# Substitutions in a nanobody against a CheW-like protein

The target is a CheW-like domain-containing protein from an unclassified member of the Acidobacteriota, and the sequence may cover just one domain.

Target sequence: MKPLDSILLLKSGQSLFGIELRYIREISSDFSIFPLPAKLANISHLALLRGIPFAVVSSEYFLQIEHKVREKLVVLIGQMGIFVDEAVQSISPEQLSIQENGAESGNSFVKQVVQYRNRIIPILDIQAILNDQPDFEFISI

Starting nanobody (VHH): QVQLVESGGGLVQPGRSLRLSCAASGYTISSYDNAWYRQAPGKQRELVASILPGGILFYADSVKGRFTISRDNGKNTVYLQMNSLKPEDTAVYYCNVGQFSYWGQGTQVTVSS

A model of the two together, with the target as the first chain:
């Protein structure tokens, strides 16, 4: 298991979560969104950023959090994105307390649960989310 | 409006149990972070236990194996089962919802001979 990278602390609705910086390409407010023609549990929308389509992953499916605002897109590897309300700050691993003997997360899409300044933050497992995604060749014309 | 009402505190002898309740209104608790914090006189407020969306659990080392956080979504209520209580557990216990910093008024737990 690789050591935890620096994380970007993200806010969606009333929840915080983290994504390791190594998986983030950019954060954008300049995109177009399109609903999917068929309902998928793990993909909420398609986003078009500078002519390139991205699958927007569902925070309800992967984190069970409610999120309705679509103003910021965290662009990830693998032509994925996730909507957030706010990119709060980056946090280095030295600033985190990891529960060494702690309870498991109970969520296979959460790599780790960490404590930062008296708050509990789930860190998304981006590789697990990538492995759960459909083939993007379907999206290409 | 979010409203949080804690109950279940009291005076107990060491080794006994208490169950704290936090009844929430204005939000559906299963979609948000829920936590119990405690604060002893003259000390900083500390995280005791959390239950996050999807059932993600966290416990402070000082309470692990003795305390259990749970929730009943039908009653929109979060619980803290406190077993094998010690004098060190004496504090005001606060319920917290999410990143909006909503707090109850607190419930006193005193563990004393």
């Amino acid at each position: 298991m690789k050591p935890l990278d620096s994380i970007l602390l993200l806010k969606s609705g009333q929840s915080l979560f983290g994504i390791e910086l190594r998986y983030i390409r950019e954060i954008s407010s300049d995109f177009s969104i399109f609903p999917l023609p068929a309902k998928l549990a793990n993909i909420s929308h398609l986003a078009l950023l500078r002519g390139i389509p991205f699958a927007v992953v569902s925070s309800e499916y992967f984190l069970q959090i409610e999120h309705k605002v679509r103003e910021k897109l965290v662009v990830l590897i693998g032509q994925m994105g996730i909507f957030v309300d706010e990119a709060v700050q980056s946090i280095s691993p030295e600033q985190l307390s990891i529960q060494e003997n702690g309870a498991e997360s109970g969520n296979s899409f959460v790599k780790q649960v960490v404590q930062y300044r008296n708050r509990i933050i789930p860190i998304l497992d981006i590789q697990a989310i990538l492995n759960d995604q459909p083939d993007f060749e379907f999206i290409s014309i | 409006q979010v409203q949080l009402v804690e109950s279940g505190g009291g005076l107990v002898q060491p080794g006994r149990s208490l169950r704290l309740s936090c009844a929430a209104s204005g939000y559906t608790i299963s979609s948000y972070d829920n936590a119990w914090y405690r604060q002893a006189p003259g000390k900083q407020r500390e995280l005791v236990a959390s239950i996050l969306p999807g059932g993600i659990l966290f416990y402070a080392d000082s309470v692990k194996g003795r305390f259990t956080i749970s929730r009943d979504n039908g009653k929109n209520t979060v619980y803290l089962q406190m077993n094998s209580l010690k004098p060190e557990d004496t504090a005001v216990y606060y319920c917290n919802v999410g990143q909006f910093s909503y707090w109850g008024q607190g419930t006193q737990v005193t563990v004393s001979s």

The site combines strand residues, including the target's I120 and P122, with loops bearing its Q14, Q64, I65 and N118. Initially the binder's CDR2 lies against I120 and P122, its framework hydrogen-bonds to N118, and CDR1 and CDR3 reach Q14 and L16, respectively.

All structures and binding effects here are computed, and none has been measured. Numbering is sequential along each chain and follows no antibody scheme. Substitutions are always in the binder, and each candidate is made from the parent, the best design so far.

## N96->S and G98->V

In CDR3, N96 has no steady target contact and G98 grazes the target's Q14. Can N96->S with G98->V be regarded as beneficial for engaging the target?

Yes, the pair is predicted to be beneficial and becomes the parent. S96 stays out of contact, while V98 brushes target N118 and R119. The pose shifts: binder D33 gains a salt bridge to target R119, I56 packs on target P122, and L57 forms a backbone hydrogen bond with target E104. Binder Y37 and R45 release target N118. Valine may steer this shift by restricting the backbone, though neither substitution is tested alone.

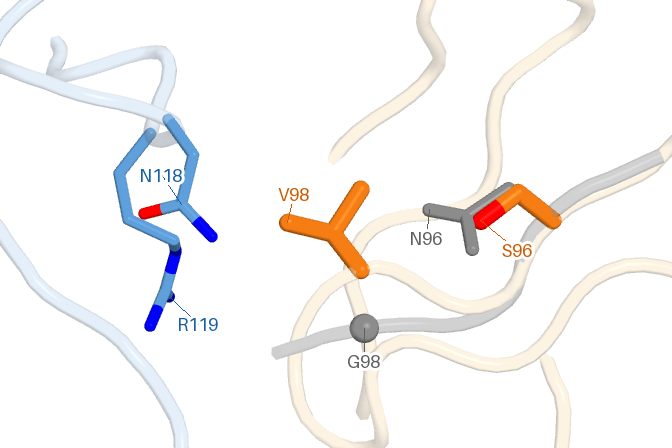
G98->V and N96->S near target N118 and R119, with the old binder laid onto the new pose; old side chains are gray, new ones orange and target residues blue. Throughout, dashed lines are the polar contacts of just the one model drawn; the discussion ignores those that don't recur across predictions.

## L52->V and G54->T

In CDR2, L52 packs against target I120 and P122, and G54 lightly touches target L63 and Q64. Assuming the L52->V, G54->T variant were built, would it beat the parent?

Probably not; it is predicted to fall far short, with no reliable pose. Valine may underfill the hydrophobic contact, and threonine may strain a turn that suits glycine.

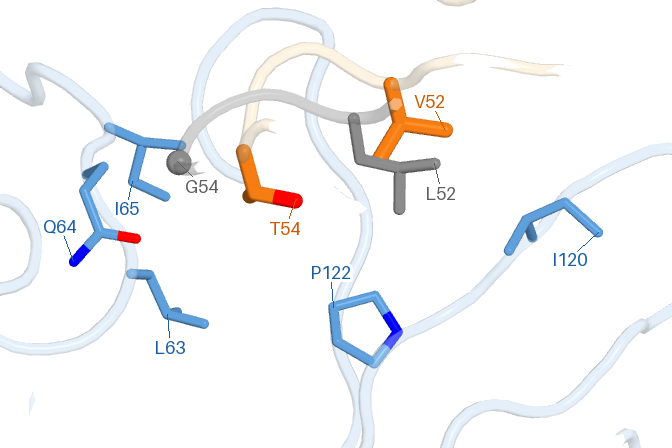
G54->T and L52->V with target L63, Q64, I65, I120 and P122.

## S31->T and V98->G

S31 in CDR1 grazes target Q14, and V98 brushes target N118 and R119. Gain, loss or no change from S31->T with V98->G?

A predicted loss. T31 packs against target E66, and G98 returns to target Q14. The pose shifts, restoring binder Y37's hydrogen bond to target N118 but losing the contacts gained with target R119, P122 and E104. This reversal suggests that valine helps hold the parent's pose.

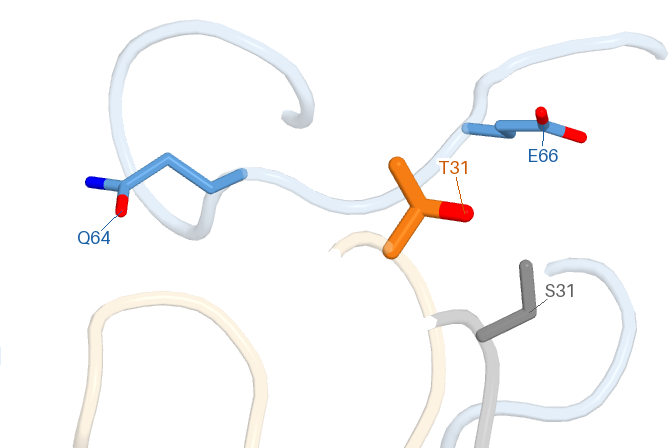
S31->T with target Q64 and E66.

## P53->M and Y59->F

In CDR2, P53 skims target S15, L63 and Q64, while Y59 skims target G102 and E104. Weaker or stronger: the binder with P53->M and Y59->F?

Weaker, by prediction. M53 packs against target Q14 and S15, F59 grazes target G102 and A103, and binder L57 loses its bond to target E104. Proline's rigidity may be worth more than methionine's extra packing, but the lost tyrosine hydroxyl could also matter.

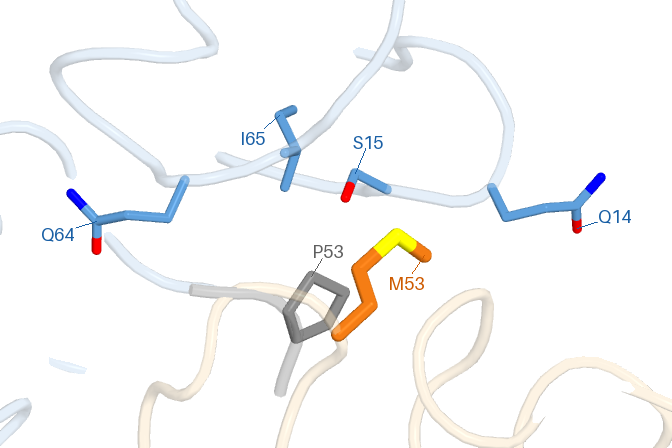
P53->M with target Q14, S15, Q64 and I65.

## F58->P and Y59->T

F58 in CDR2 rests on target I120, and Y59 lies lightly against target G102 and E104. If F58->P and Y59->T were adopted, would they be worth keeping?

No, predicted binding declines sharply, and no dependable pose emerges. Proline removes a backbone hydrogen-bond donor and may distort this stretch of CDR2.

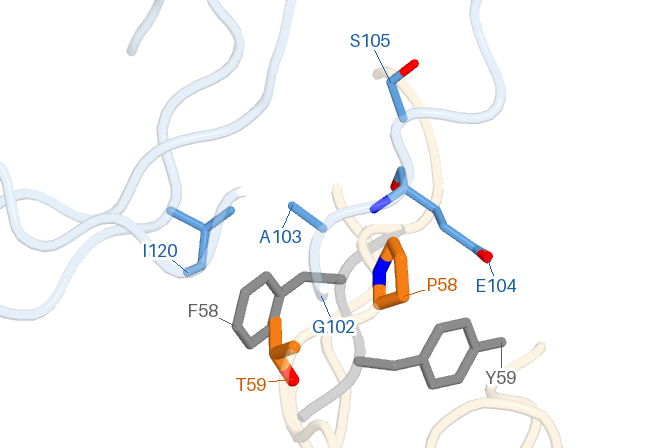
F58->P and Y59->T laid onto the parent's pose, with target G102, A103, E104, S105 and I120.

## D33->Y and V98->G

D33 in CDR1 forms the salt bridge to target R119, which V98 also brushes. Should D33->Y with V98->G be considered a gain-of-binding variant?

No, it is expected to lose much of its binding, and its placement is uncertain. Tyrosine cannot supply the negative charge that pairs with arginine, and its bulk may compound the removal of valine.

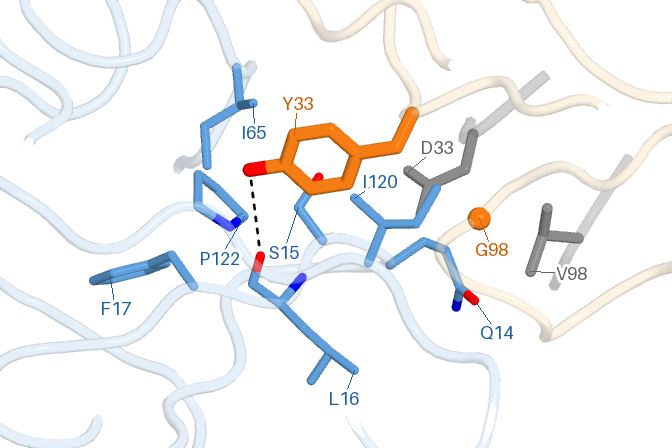
D33->Y and V98->G with target Q14, S15, L16, F17, I120 and P122.

## L52->D and V98->P

L52 covers target I120 and P122, while V98 sits at the edge of target N118 and R119. Can L52->D with V98->P be regarded as beneficial?

No, the pair is predicted to be severely detrimental, leaving no credible pose. Burying a carboxylate against nonpolar side chains is probably costly, and proline may also bend CDR3 unfavorably.

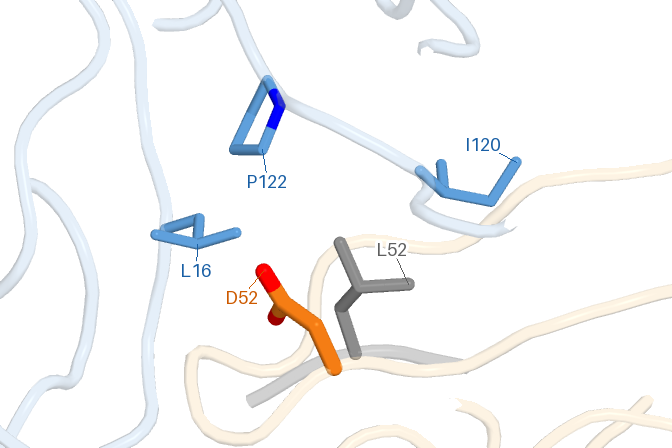
L52->D with target L16, I120 and P122.

## L57->I and V98->G

L57 in CDR2 hydrogen-bonds to target E104, backbone to backbone, and V98 brushes target N118 and R119. Would a binder built with L57->I and V98->G outdo the parent?

Probably not; it is predicted to fall short. I57 only grazes target E104, and G98 moves back toward target Q14. The binder's framework regains hydrogen bonds to target N118, but the salt bridge to target R119 and packing on target P122 disappear. The resemblance to S31->T with V98->G points to their shared glycine.

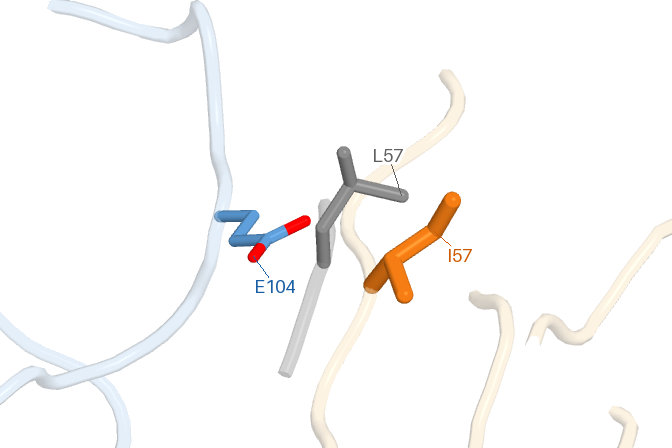
L57->I with target E104.

## D33->E and P53->M

D33 pairs with target R119, and P53 skims target S15, L63 and Q64. Is D33->E with P53->M a gain, a loss or no change?

A large predicted loss, without a trustworthy pose. Glutamate keeps the charge but reaches farther. Since the earlier P53->M candidate still docks, the salt bridge may depend on aspartate's length, although the partner substitutions differ.

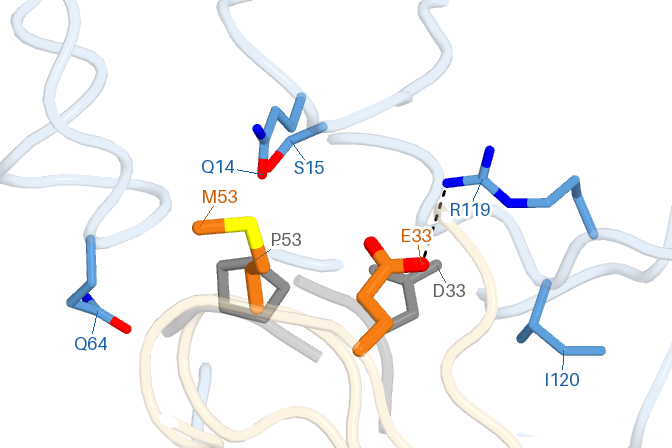
P53->M and D33->E with target Q14, S15, Q64, R119 and I120.

## L52->P and G55->R

L52 packs on target I120 and P122, and G55 in CDR2 just reaches target S105. Is the binder weaker or stronger with L52->P and G55->R?

Far weaker in the prediction, which settles on no clear pose. Proline lacks leucine's reach, and arginine may crowd the turn.

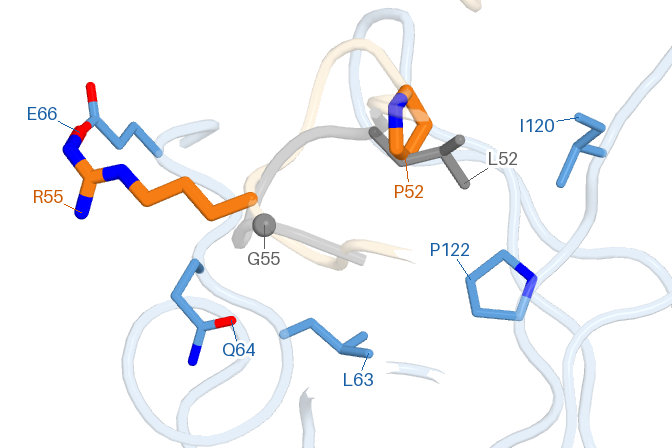
G55->R and L52->P with target L63, Q64, E66, I120 and P122.

## G54->L and I56->T

G54 grazes target L63 and Q64, while I56 in CDR2 packs against target S105 and P122. If adopted, would G54->L and I56->T be worth keeping?

No, modelled binding drops steeply, and the binder cannot be placed reliably. As with threonine at 54, a side chain may not suit the turn. Threonine at 56 also makes a hydrophobic contact smaller and more polar.

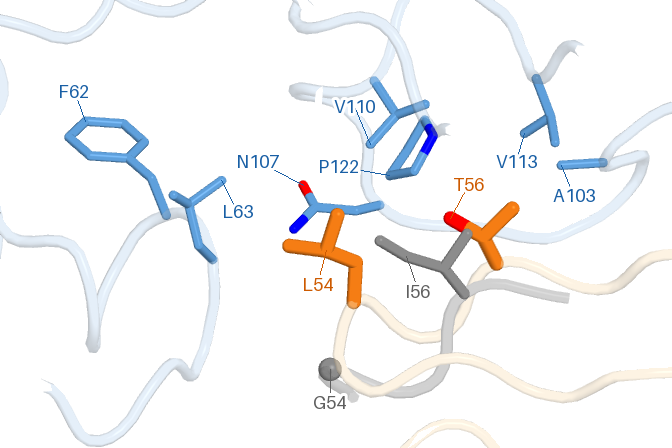
I56->T and G54->L with target F62, L63, N107, V110, V113 and P122.

## L57->K

L57 meets target E104 through its backbone hydrogen bond. Should L57->K be considered a gain-of-binding variant?

Yes, it is predicted to gain binding and becomes the parent. K57 makes no steady target contact, so that hydrogen bond is dispensable, while binder V98 now packs against target N118. A positive charge near the target's acidic E104 might help, but the contacts do not explain the gain.

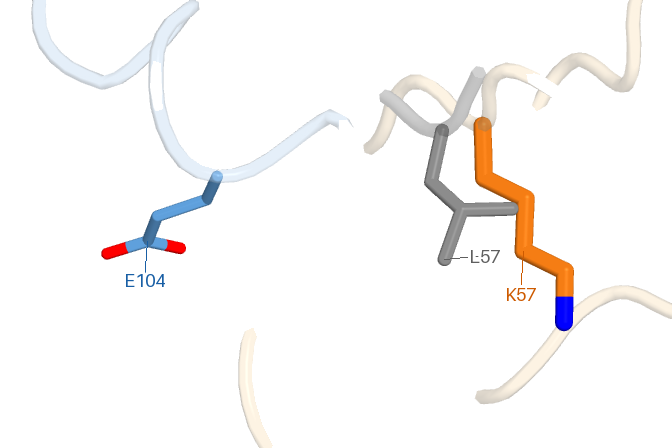
L57->K with target E104.

## K57->E and F58->D

K57 has no steady partner, and F58 packs against target Q99 and I120. Can K57->E with F58->D be regarded as beneficial?

No, the pair is computed to be highly detrimental, with no convincing pose. The new carboxylates may be repelled by target E104 or poorly solvated beside target I120.

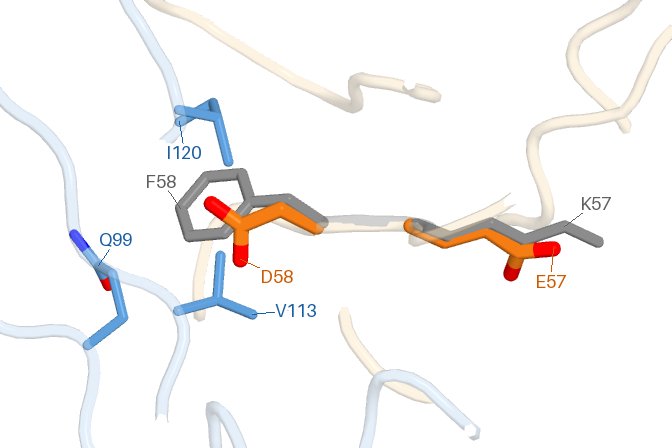
F58->D and K57->E laid onto the parent's pose, with target Q99, V113 and I120.

## S31->T and L52->V

S31 grazes target Q14, and L52 spans target I120 and P122. Assuming the S31->T, L52->V variant were built, would it beat the parent?

Probably not; it is expected to fall short. T31 still grazes target Q14, while V52 keeps target I120 but loses P122. Binder P53 and I56 gain packing on target S15 and V113, respectively, apparently too little to offset valine's shorter reach.

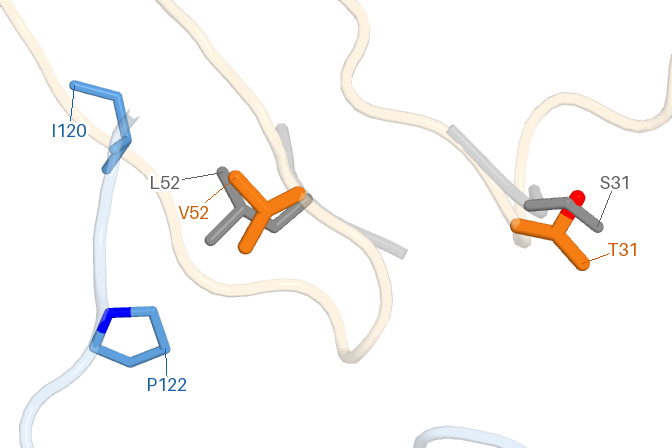
L52->V and S31->T with target I120 and P122.

## F58->G and S101->N

F58 lies against target Q99 and I120, and S101 in CDR3 brushes target N118. Gain, loss or no change from F58->G with S101->N?

A predicted gain, and this candidate becomes the parent. G58 only skims target Q99 and I120, and binder N101 has no steady contact. The pose shifts so that binder Y37 and R45 again hydrogen-bond to target N118, at the cost of packing by Y32, I56 and V98 on target Q14, P122 and N118, respectively. Removing the ring may let the framework settle closer, though the credit cannot be divided between the substitutions.

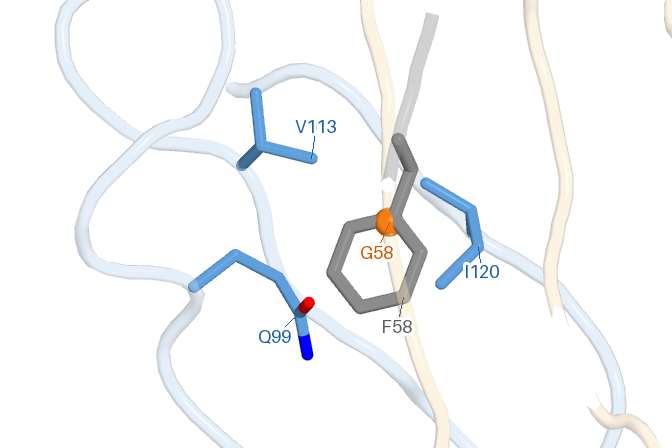
F58->G with target Q99, V113 and I120.

## L52->G and G58->S

L52 packs against target I120 and P122, and G58 skims target Q99 and I120. Weaker or stronger: the binder with L52->G and G58->S?

Much weaker, as modelled. The binder takes a different pose in which neither new residue has a steady contact. Removing leucine's side chain probably eliminates a hydrophobic anchor, though serine may contribute.

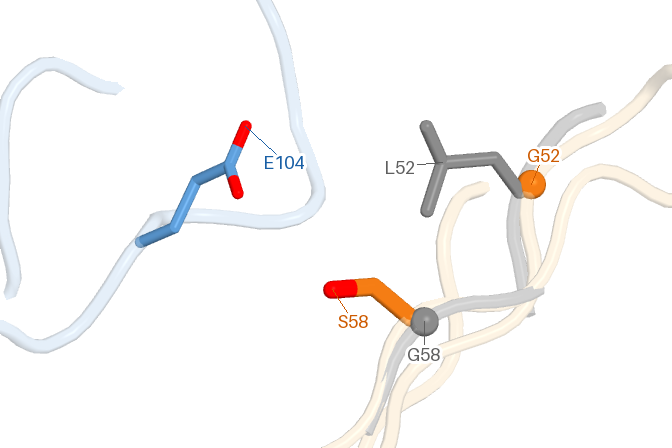
L52->G and G58->S with target E104, the old binder laid onto the new pose.

## Y59->A

Y59 now hydrogen-bonds through its backbone to target Q99. If Y59->A were adopted, would it be worth keeping?

Not especially; predicted binding barely changes, and the parent stays. A59 makes the same backbone bond, suggesting that the ring adds little in this pose.

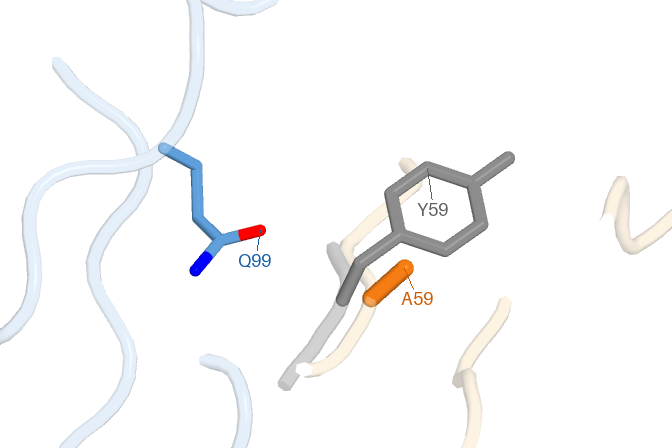
Y59->A with target Q99.

## What does this target want from a binder?

The best design carries N96->S, G98->V, L57->K, F58->G and S101->N. It is predicted to bind far better than the starting nanobody, with moderate confidence in the interface.

Final sequence: QVQLVESGGGLVQPGRSLRLSCAASGYTISSYDNAWYRQAPGKQRELVASILPGGIKGYADSVKGRFTISRDNGKNTVYLQMNSLKPEDTAVYYCSVVQFNYWGQGTQVTVSS

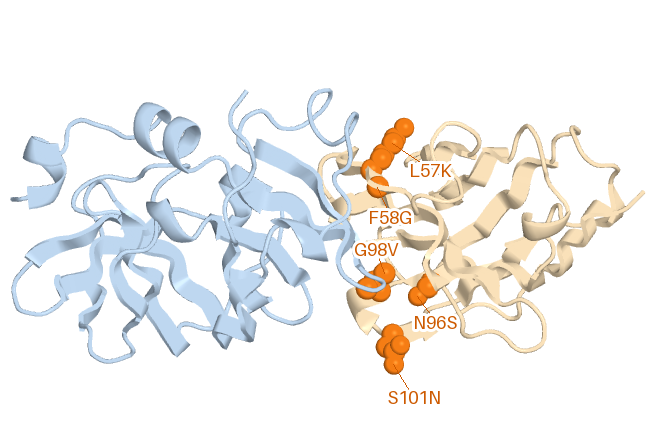
The final complex, with the target pale blue, the binder pale orange and side chains that differ from the start as orange spheres.

The predictions favor hydrophobic cover for the target's I120 and P122, supplied by binder L52 with L47 and S50 alongside, while I56 packs on target V113. They also favor a short acidic side chain at binder 33 facing target R119, with V98 packing against the same arginine.

Polar contacts surround this core. Binder Y37 bonds to the backbone of target N118, and the backbones of R45 and L47 also bond to that residue. Binder Y59, D61 and K64 bond to target Q99, S97 and I98, respectively, and the binder's own Q99 bonds to target S15.

In CDR2, the predictions favor keeping P53, G54 and G55, with lysine at 57 and no need for a ring at 58 or 59. They disfavor shortening or charging L52, replacing D33, returning 98 to glycine, putting proline at 52, 58 or 98, and placing acids at 57 and 58. These cautions all come from paired substitutions, so the firmest are those that recur, above all keeping leucine at 52.